Client: A histidine flanked by charged residues marks this site on a YacL family protein from Neptunomonas phycophila.

The target is: MEYDFYIDDLNHPTARCSMESEAIGRWLTDECTSIAQSEHLLRVITELIHQKRFDYQQASEDWLLRMTGTDVEVVANTLGFEPDVELPEDLSFYDLESMAGCGLEDFKALIENWLIFLAEC

The starting minibinder is: EERYIRFRGGGDSEAAILILMYSILLDFYFDVEDEEDEDDEESKEIREILESLLEEFRELIRARREAKKKKKKND

In silico complex, binder last:
Amino acid sequence: MEYDFYIDDLNHPTARCSMESEAIGRWLTDECTSIAQSEHLLRVITELIHQKRFDYQQASEDWLLRMTGTDVEVVANTLGFEPDVELPEDLSFYDLESMAGCGLEDFKALIENWLIFLAEC
Amino acid sequence: EERYIRFRGGGDSEAAILILMYSILLDFYFDVEDEEDEDDEESKEIREILESLLEEFRELIRARREAKKKKKKND
């Protein structure tokens, strides 16, 4: 997973991740906006790695984050999405723009680097 | 262009050092918790010290960012 961090024209810290991880970049930009939130996630990730916790979910009005000891998934809540029954016939509706996944170790590195970026802002 | 900071990891800034040390300390804290009996008095003292260090690093990270922002805005 490759990513860039930058300050946009409205002076907001912004993350842009590679094509298959675009939803993760948007989630970082929208939801993981403070040093405190990033520190909290880093603690939870470490708990998952050490098997002190087996899964973790974090939901907002716009996003769902799910983590396990091996994998991370973010899902955008676009129009009352449900995975099985409510999906339109066009499956691309909820692929690259609506959800993304990565390994837990890759996500840990992303959060560390994001926290560094936020601290340098 | 000055607004765009491409980040690929591995900076040598003070913030990078603090955050990587904080991450390492978290790993060590849970390693200690895994290896020790919960009833052992020495183990409890070690964990309390590590928790205090974790909080100190958290405060240093925040204080550094606030000091950096204030310094740039005042100058």

Consultant: Every structure and binding change here is computed, with none confirmed by measurement. Each step swaps binder residues in the template, the best design so far.

Client: Loop Tyr4 hydrogen-bonds to target Asp4, while Arg65 in helix 2 rests on target Ile35, Leu118 and Ala119. What does Tyr4Thr + Arg65His do to affinity?

Consultant: It raises predicted affinity greatly, giving a new template. Thr4 only grazes target Tyr3. His65 retains Ile35, Ala119 and a hydrogen bond to the Leu118 backbone, and binder Leu20 gains target Glu112 and Ile116. A compact polar ring may suit that helix end, though neither swap is isolated.

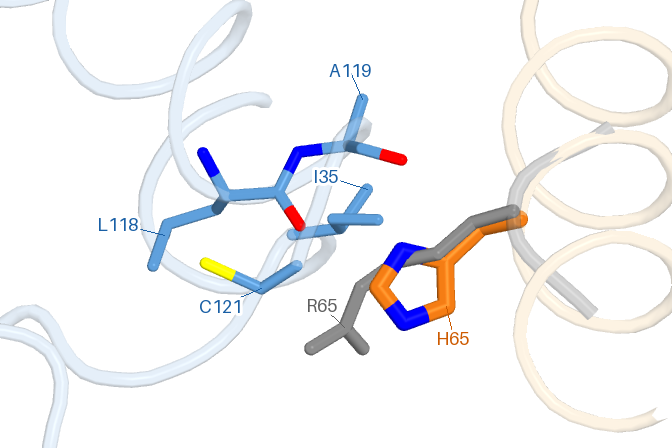
Arg65His near target Ile35, Leu118 and Ala119, with the old side chain gray, the new orange and target residues blue. Dashes in these pictures mark polar contacts in a single prediction; some don't hold up in repeat predictions, and the text doesn't count them.

Client: In helix 1, Leu20 has those contacts, and Phe30 covers target Thr46, Glu47, His50 and Lys52. Does Leu20Met + Phe30Tyr outperform the template?

Consultant: No, they are predicted to bind alike, so the template stays. Met20 loses Ile116, while Tyr30 keeps the ring's contacts and hydrogen-bonds to Glu47. Either aromatic seems to fit.

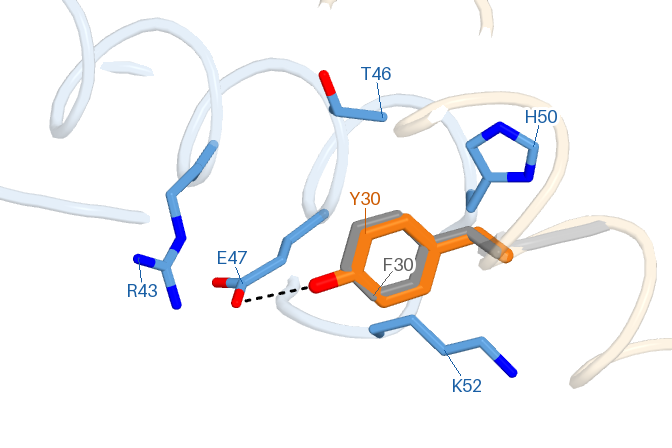
Phe30Tyr beside target Thr46, Glu47, His50 and Lys52.

Client: Loop Ile5 brushes target Tyr3 and Asn113; Ile19 in helix 1 meets target Leu115 and Ile116. Is Ile5Arg + Ile19Val likely to make the binder stickier?

Consultant: Yes, it is predicted stickier, and both swaps carry forward. Arg5 only skims Tyr3. Val19 keeps its neighbors and adds target Glu112, although binder Leu20 loses its packing. The smaller branched side chain may seat the helix better.

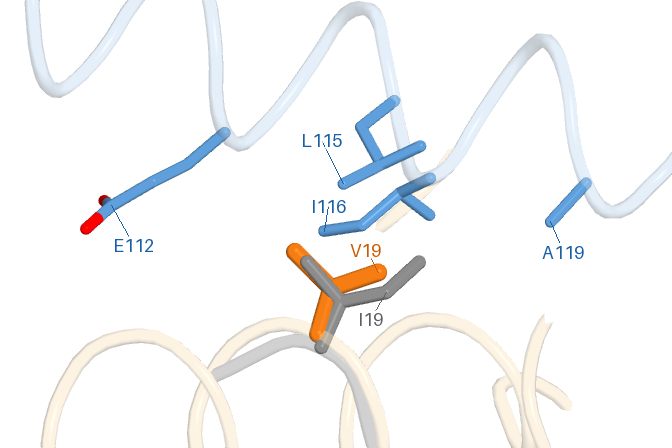
Ile19Val among target Glu112, Leu115 and Ile116.

Client: Loop Arg6 has no steady partner, and Lys68 in helix 2 leans on target Glu120. Does Arg6His + Lys68Ser weaken or strengthen association?

Consultant: It strengthens the modelled association and becomes the template. His6 grazes target Tyr3, while Ser68 stays against Glu120 and hydrogen-bonds to its backbone. A short hydroxyl side chain may hold there more readily than flexible lysine.

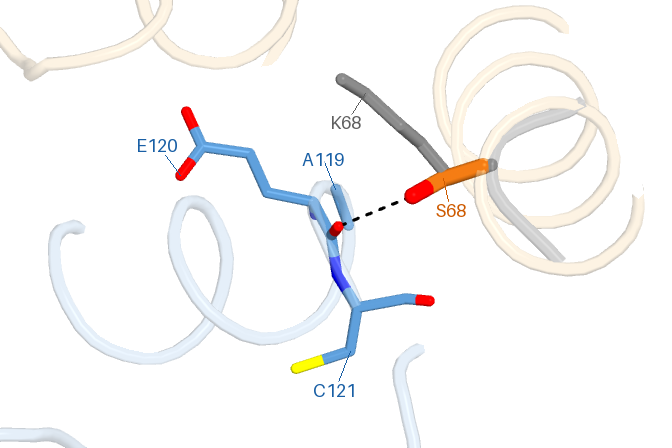
Lys68Ser beside target Ala119, Glu120 and Cys121.

Client: In helix 2, Arg64 skims target Ala119 and Glu120; His65 contacts target Ile35, Ala119, Cys121 and the Leu118 backbone. Any binding penalty from Arg64Lys + His65Leu?

Consultant: Yes, a large predicted penalty, so neither is kept. Lys64 brushes Ala119. Leu65 lies against Ile35 and Leu118, but its side chain cannot hydrogen-bond, and binder Ser68 loses its bond too. Losing these polar anchors probably hurts.

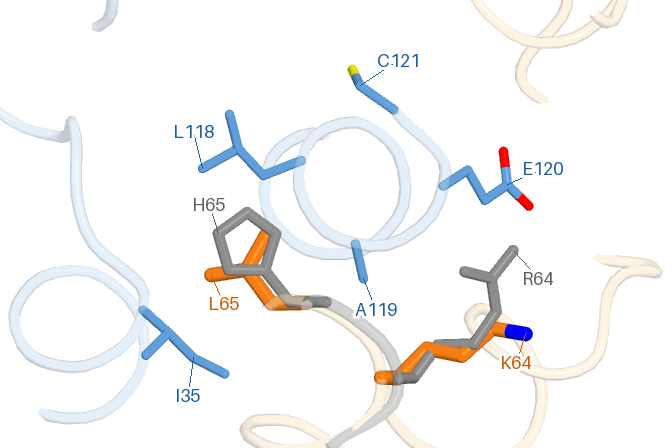
Arg64Lys + His65Leu near target Ile35, Leu118 and Ala119.

Client: In helix 1, Leu26 sits on target Leu42, Arg43 and Thr46, and Asp27 hydrogen-bonds to target His50. Lys69 in helix 2 grazes target Cys121. What does Leu26Phe + Asp27Glu + Lys69Arg do to affinity?

Consultant: It sharply reduces predicted affinity, and the template stands. Phe26 loses Leu42, Glu27 bonds to His50 and pairs with target Lys108, and Arg69 remains marginal. Binder Asp31 stops packing against His50. The bulkier helix 1 residues may fit poorly despite the salt bridge.

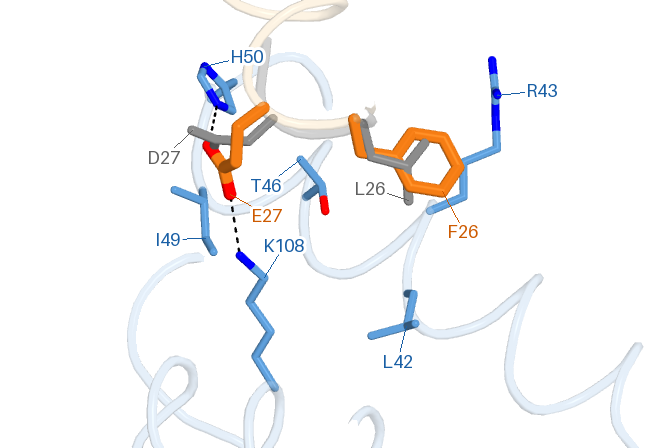
Leu26Phe + Asp27Glu near target Leu42, Thr46, His50 and Lys108.

Client: Loop Arg5 skims target Tyr3 through Phe5, Glu33 in helix 1 brushes target Lys52, and Ile61 in helix 2 meets target Ile35. Does Arg5Glu + Glu33Ile + Ile61Arg outperform the template?

Consultant: No, it is predicted to underperform badly and is dropped. Glu5 has no steady contact, and Ile33 rests on Lys52. Arg61 keeps Ile35 and forms a salt bridge with target Glu39, but binder Tyr22 and Arg58 lose their packing there. It may displace useful neighbors, though the other swaps could share the blame.

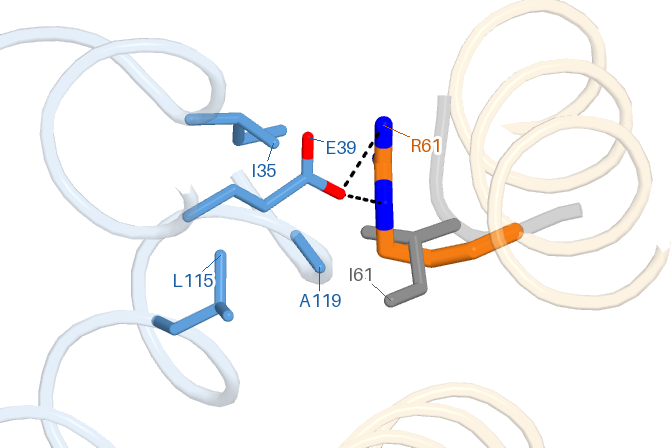
Ile61Arg beside target Ile35 and Glu39.

Client: Loop His6 grazes target Tyr3, and Asp27 bonds to target His50. Is His6Asp + Asp27Arg likely to make the binder stickier?

Consultant: No, it is predicted far less sticky and is discarded. The binder shifts, and neither new residue finds a steady partner. Arginine may be unwelcome near the target's positive Lys52 and Lys108.

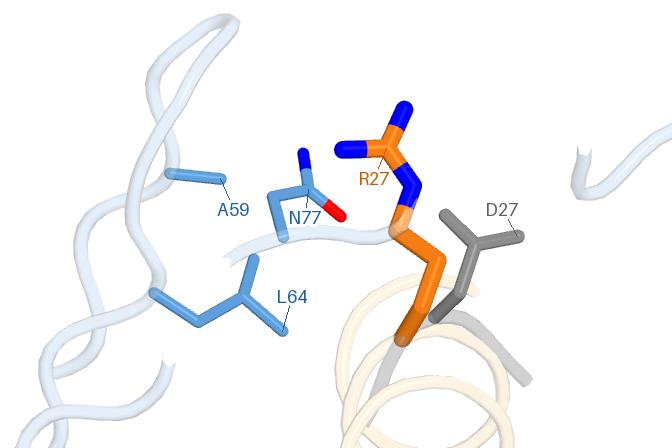
Asp27Arg with target Ala59, Leu64 and Asn77, the old binder overlaid on the new pose.

Client: Asp31 in helix 1 hydrogen-bonds to target His50; Ser43 and Leu54 in helix 2 lack steady target contacts. Does Asp31Glu + Ser43Gly + Leu54Ile weaken or strengthen association?

Consultant: It strengthens predicted association, and all three join the template. Glu31 only brushes His50, the others remain off the interface, and binder Tyr22 gains a hydrogen bond to the target's Glu39 backbone. The swapped residues' contacts don't explain the gain.

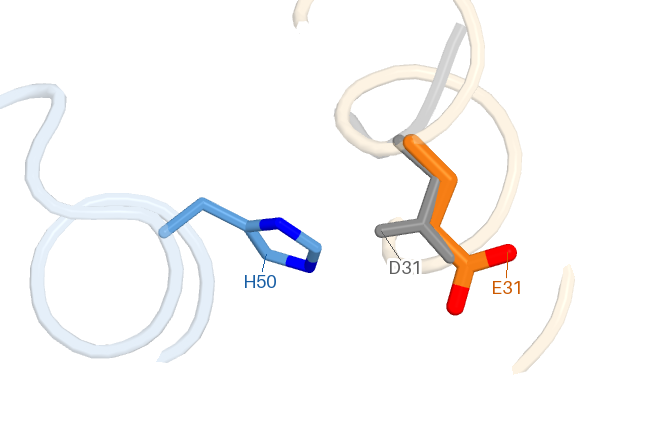
Asp31Glu beside target His50.

Client: Glu35 in helix 1 has no steady partner, and Lys69 skims target Cys121. Any penalty from Glu35Ala + Lys69Gln?

Consultant: None predicted, and no bonus either, so the template stays. Ala35 remains unengaged. Binder Gln69 and Ser68 hydrogen-bond to the Cys121 backbone, but bonds to an exposed chain end may be worth little.

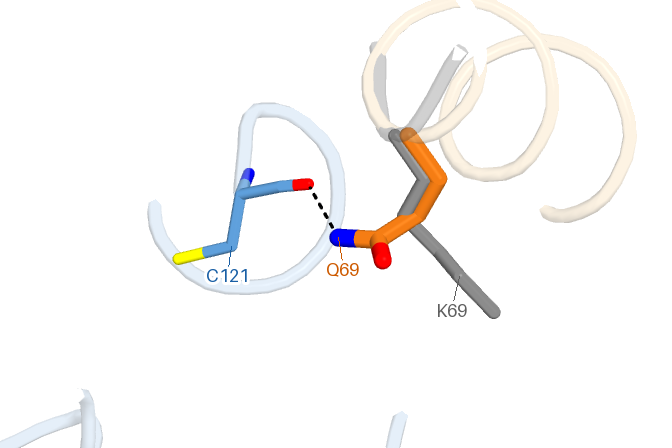
Lys69Gln beside target Cys121.

Client: Loop Arg3 forms a salt bridge with target Glu2, and Leu20 grazes target Glu112. What does Arg3Tyr + Leu20Ser do to affinity?

Consultant: It leaves predicted affinity about the same, and neither is adopted. The new tyrosine brushes target Tyr3 and Asp4, while Ser20 has no lasting contact. That salt bridge appears dispensable.

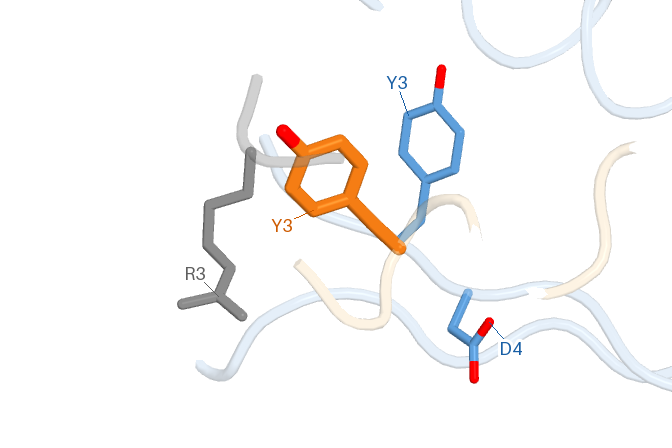
Arg3Tyr near target Tyr3 and Asp4, the old binder overlaid on the new pose.

Client: Arg64 lightly touches target Ala119 and Glu120, as Lys69 does target Cys121. Does Arg64Met + Lys69Gln outperform the template?

Consultant: No, computed binding is similar, and the template holds. Met64 skims Ala119 and Gln69 skims Cys121, suggesting that neither peripheral charge matters much.

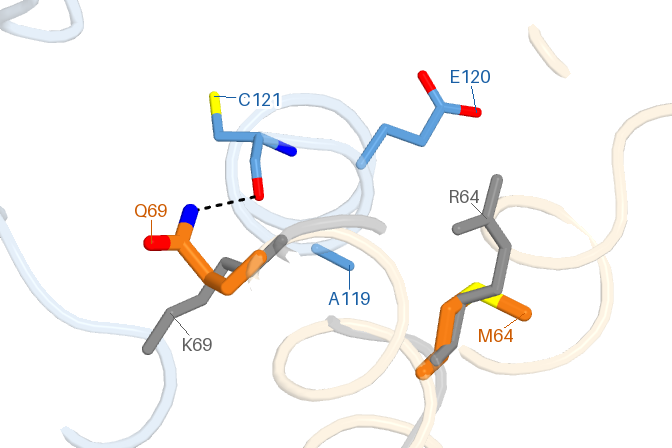
Arg64Met + Lys69Gln near target Ala119, Glu120 and Cys121.

Client: In the loop, Arg5 now lacks a steady partner, while Phe7 nestles against target Phe5, Asn113 and Phe117. Is Arg5Ile + Phe7Tyr likely to make the binder stickier?

Consultant: No, expected binding is about unchanged, so neither stays. Ile5 reaches Phe5 and Phe117, while Tyr7 retains only Phe117. Hydrophobic contact gained and lost may cancel.

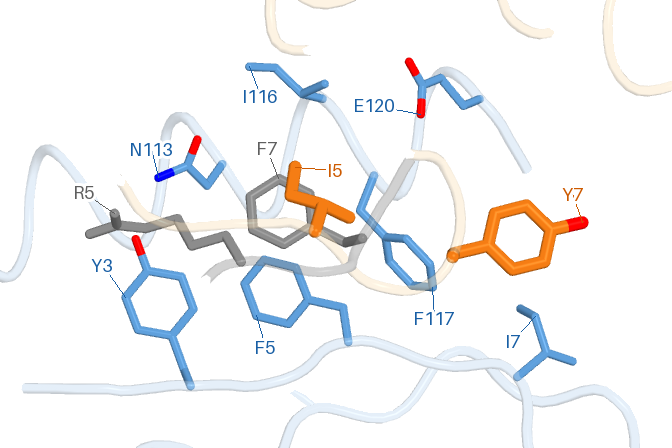
Arg5Ile + Phe7Tyr near target Phe5, Asn113 and Phe117.

Client: Val19 sits against target Glu112, Leu115 and Ile116, and Phe30 against target Thr46, Glu47, His50 and Lys52. Does Val19Lys + Phe30Thr weaken or strengthen association?

Consultant: It greatly weakens predicted association and is rejected. No reliable bound arrangement emerges, so the new contacts are unknown. Burying a charge and removing a broad ring are both plausible causes.

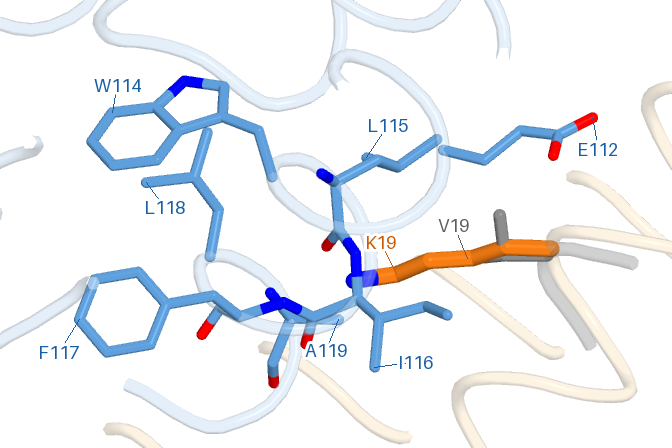
Val19Lys near target Glu112, Leu115 and Ile116, the variant overlaid on the earlier pose.

Client: The binder's loop residues Glu2 and Arg5 have no stable target contacts. Any penalty from Glu2Phe + Arg5Thr?

Consultant: Neither penalty nor bonus is predicted, and the template remains. Phe2 finds no partner and Thr5 just grazes target Asp4, so there is probably little to gain or lose.

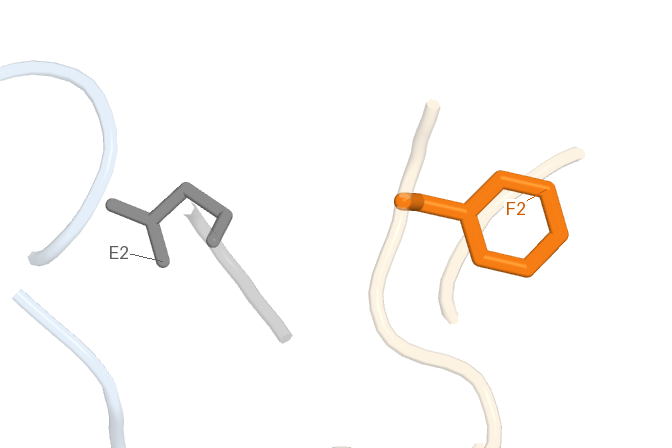
Glu2Phe, the old binder overlaid on the new pose, with no target residue close enough to draw.

Client: Loop Arg8 skims target Glu120, and Glu31 in helix 1 brushes target His50. What does Arg8Lys + Glu31Phe do to affinity?

Consultant: It leaves computed affinity essentially alone, so neither carries forward. Lys8 has no lasting partner and Phe31 only grazes His50, so the ring probably adds little packing.

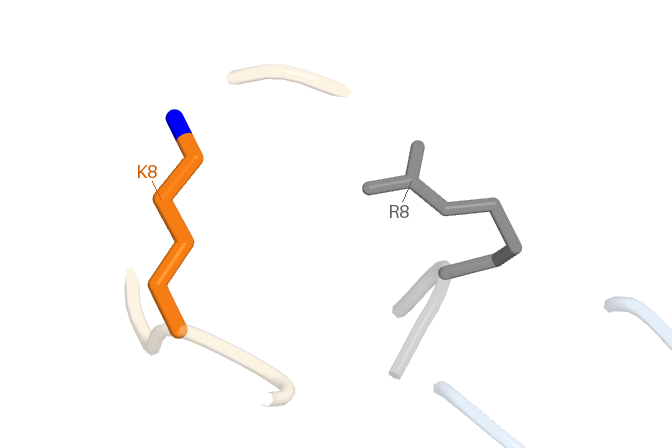
Arg8Lys, the old binder overlaid on the new pose, with no target residue near enough to show.

Client: At the loop's tip, Glu1 brushes target Met1, and Arg3 pairs with target Glu2. Does Glu1Ser + Arg3Lys outperform the template?

Consultant: No, they are predicted to perform alike, and the template is kept. Neither new residue holds a contact, again suggesting that this tip contributes little.

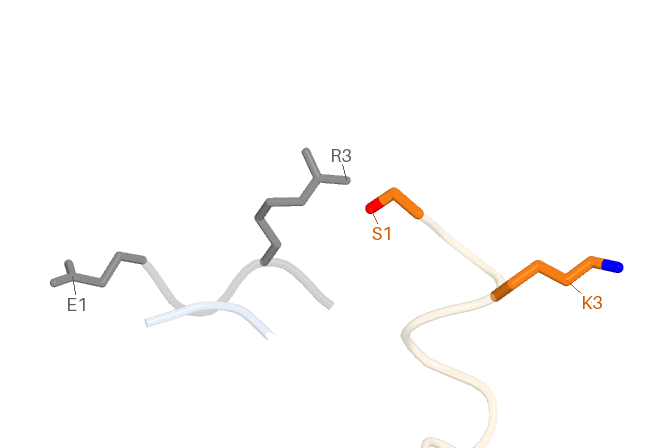
Glu1Ser + Arg3Lys, the old binder overlaid on the new pose, with no target residue within drawing range.

Client: Val19 rests on target Glu112, Leu115 and Ile116, while binder Leu20 skims Glu112 and Lys69 grazes target Cys121. Is Val19Phe + Leu20His + Lys69Val likely to make the binder stickier?

Consultant: No, it is predicted much less sticky and is dropped. The binder cannot be placed with confidence, leaving its contacts unknown. Phenylalanine may be too bulky for valine's seat, though the swap is not isolated.

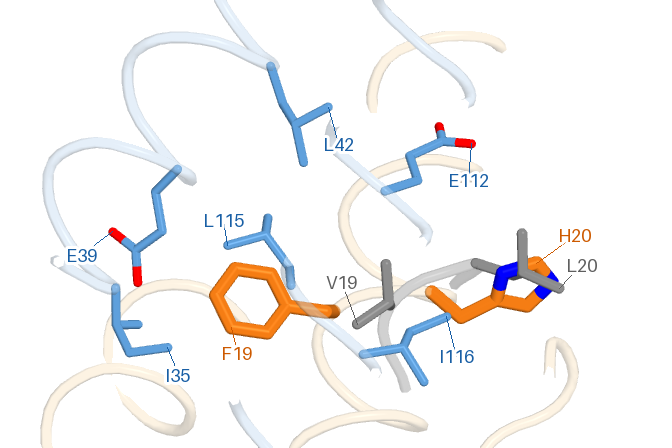
Val19Phe + Leu20His near target Glu112, Leu115 and Ile116.

Client: Which design comes out best overall?

Consultant: The template that took in Asp31Glu + Ser43Gly + Leu54Ile, on top of Tyr4Thr + Arg65His, Ile5Arg + Ile19Val and Arg6His + Lys68Ser. It is predicted to bind far better than the start, with a confidently modelled interface.

Its sequence is: EERTRHFRGGGDSEAAILVLMYSILLDFYFEVEDEEDEDDEEGKEIREILESLIEEFRELIRARHEASKKKKKND

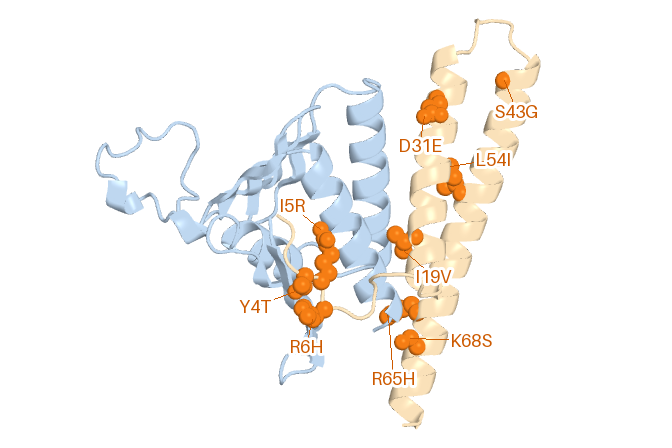
The whole final complex, with the target pale blue, the binder pale orange and side chains that differ from the start as orange spheres.

Client: So what does this target want from a binder?

Consultant: On helix 1, the predictions favor small, branched Val19 against target Leu115 and Ile116, Tyr22 and Leu26 over target Leu42, and an aromatic at 30 beside target His50. Acidic Asp27, Glu33 and Asp34 complement the target's His50, Lys52 and Lys108.

On helix 2, they favor hydrophobic Ile61 on target Ile35, with compact hydrogen-bonding His65 and Ser68 meeting the backbone of target Leu118 and Glu120. Binder Arg58 and Arg62 pair with target Glu39, though neither is varied. In the loop, Phe7 covers target Phe5 and Phe117, while the tip tolerates change.

Because the swaps come in groups, individual blame is an inference. Still, the predictions argue against bulk or charge at binder position 19, larger residues at 26 and 27, positive charge at 27 or 61, acids at 5 or 6, and losing the ring at 30 or the hydrogen bond at 65.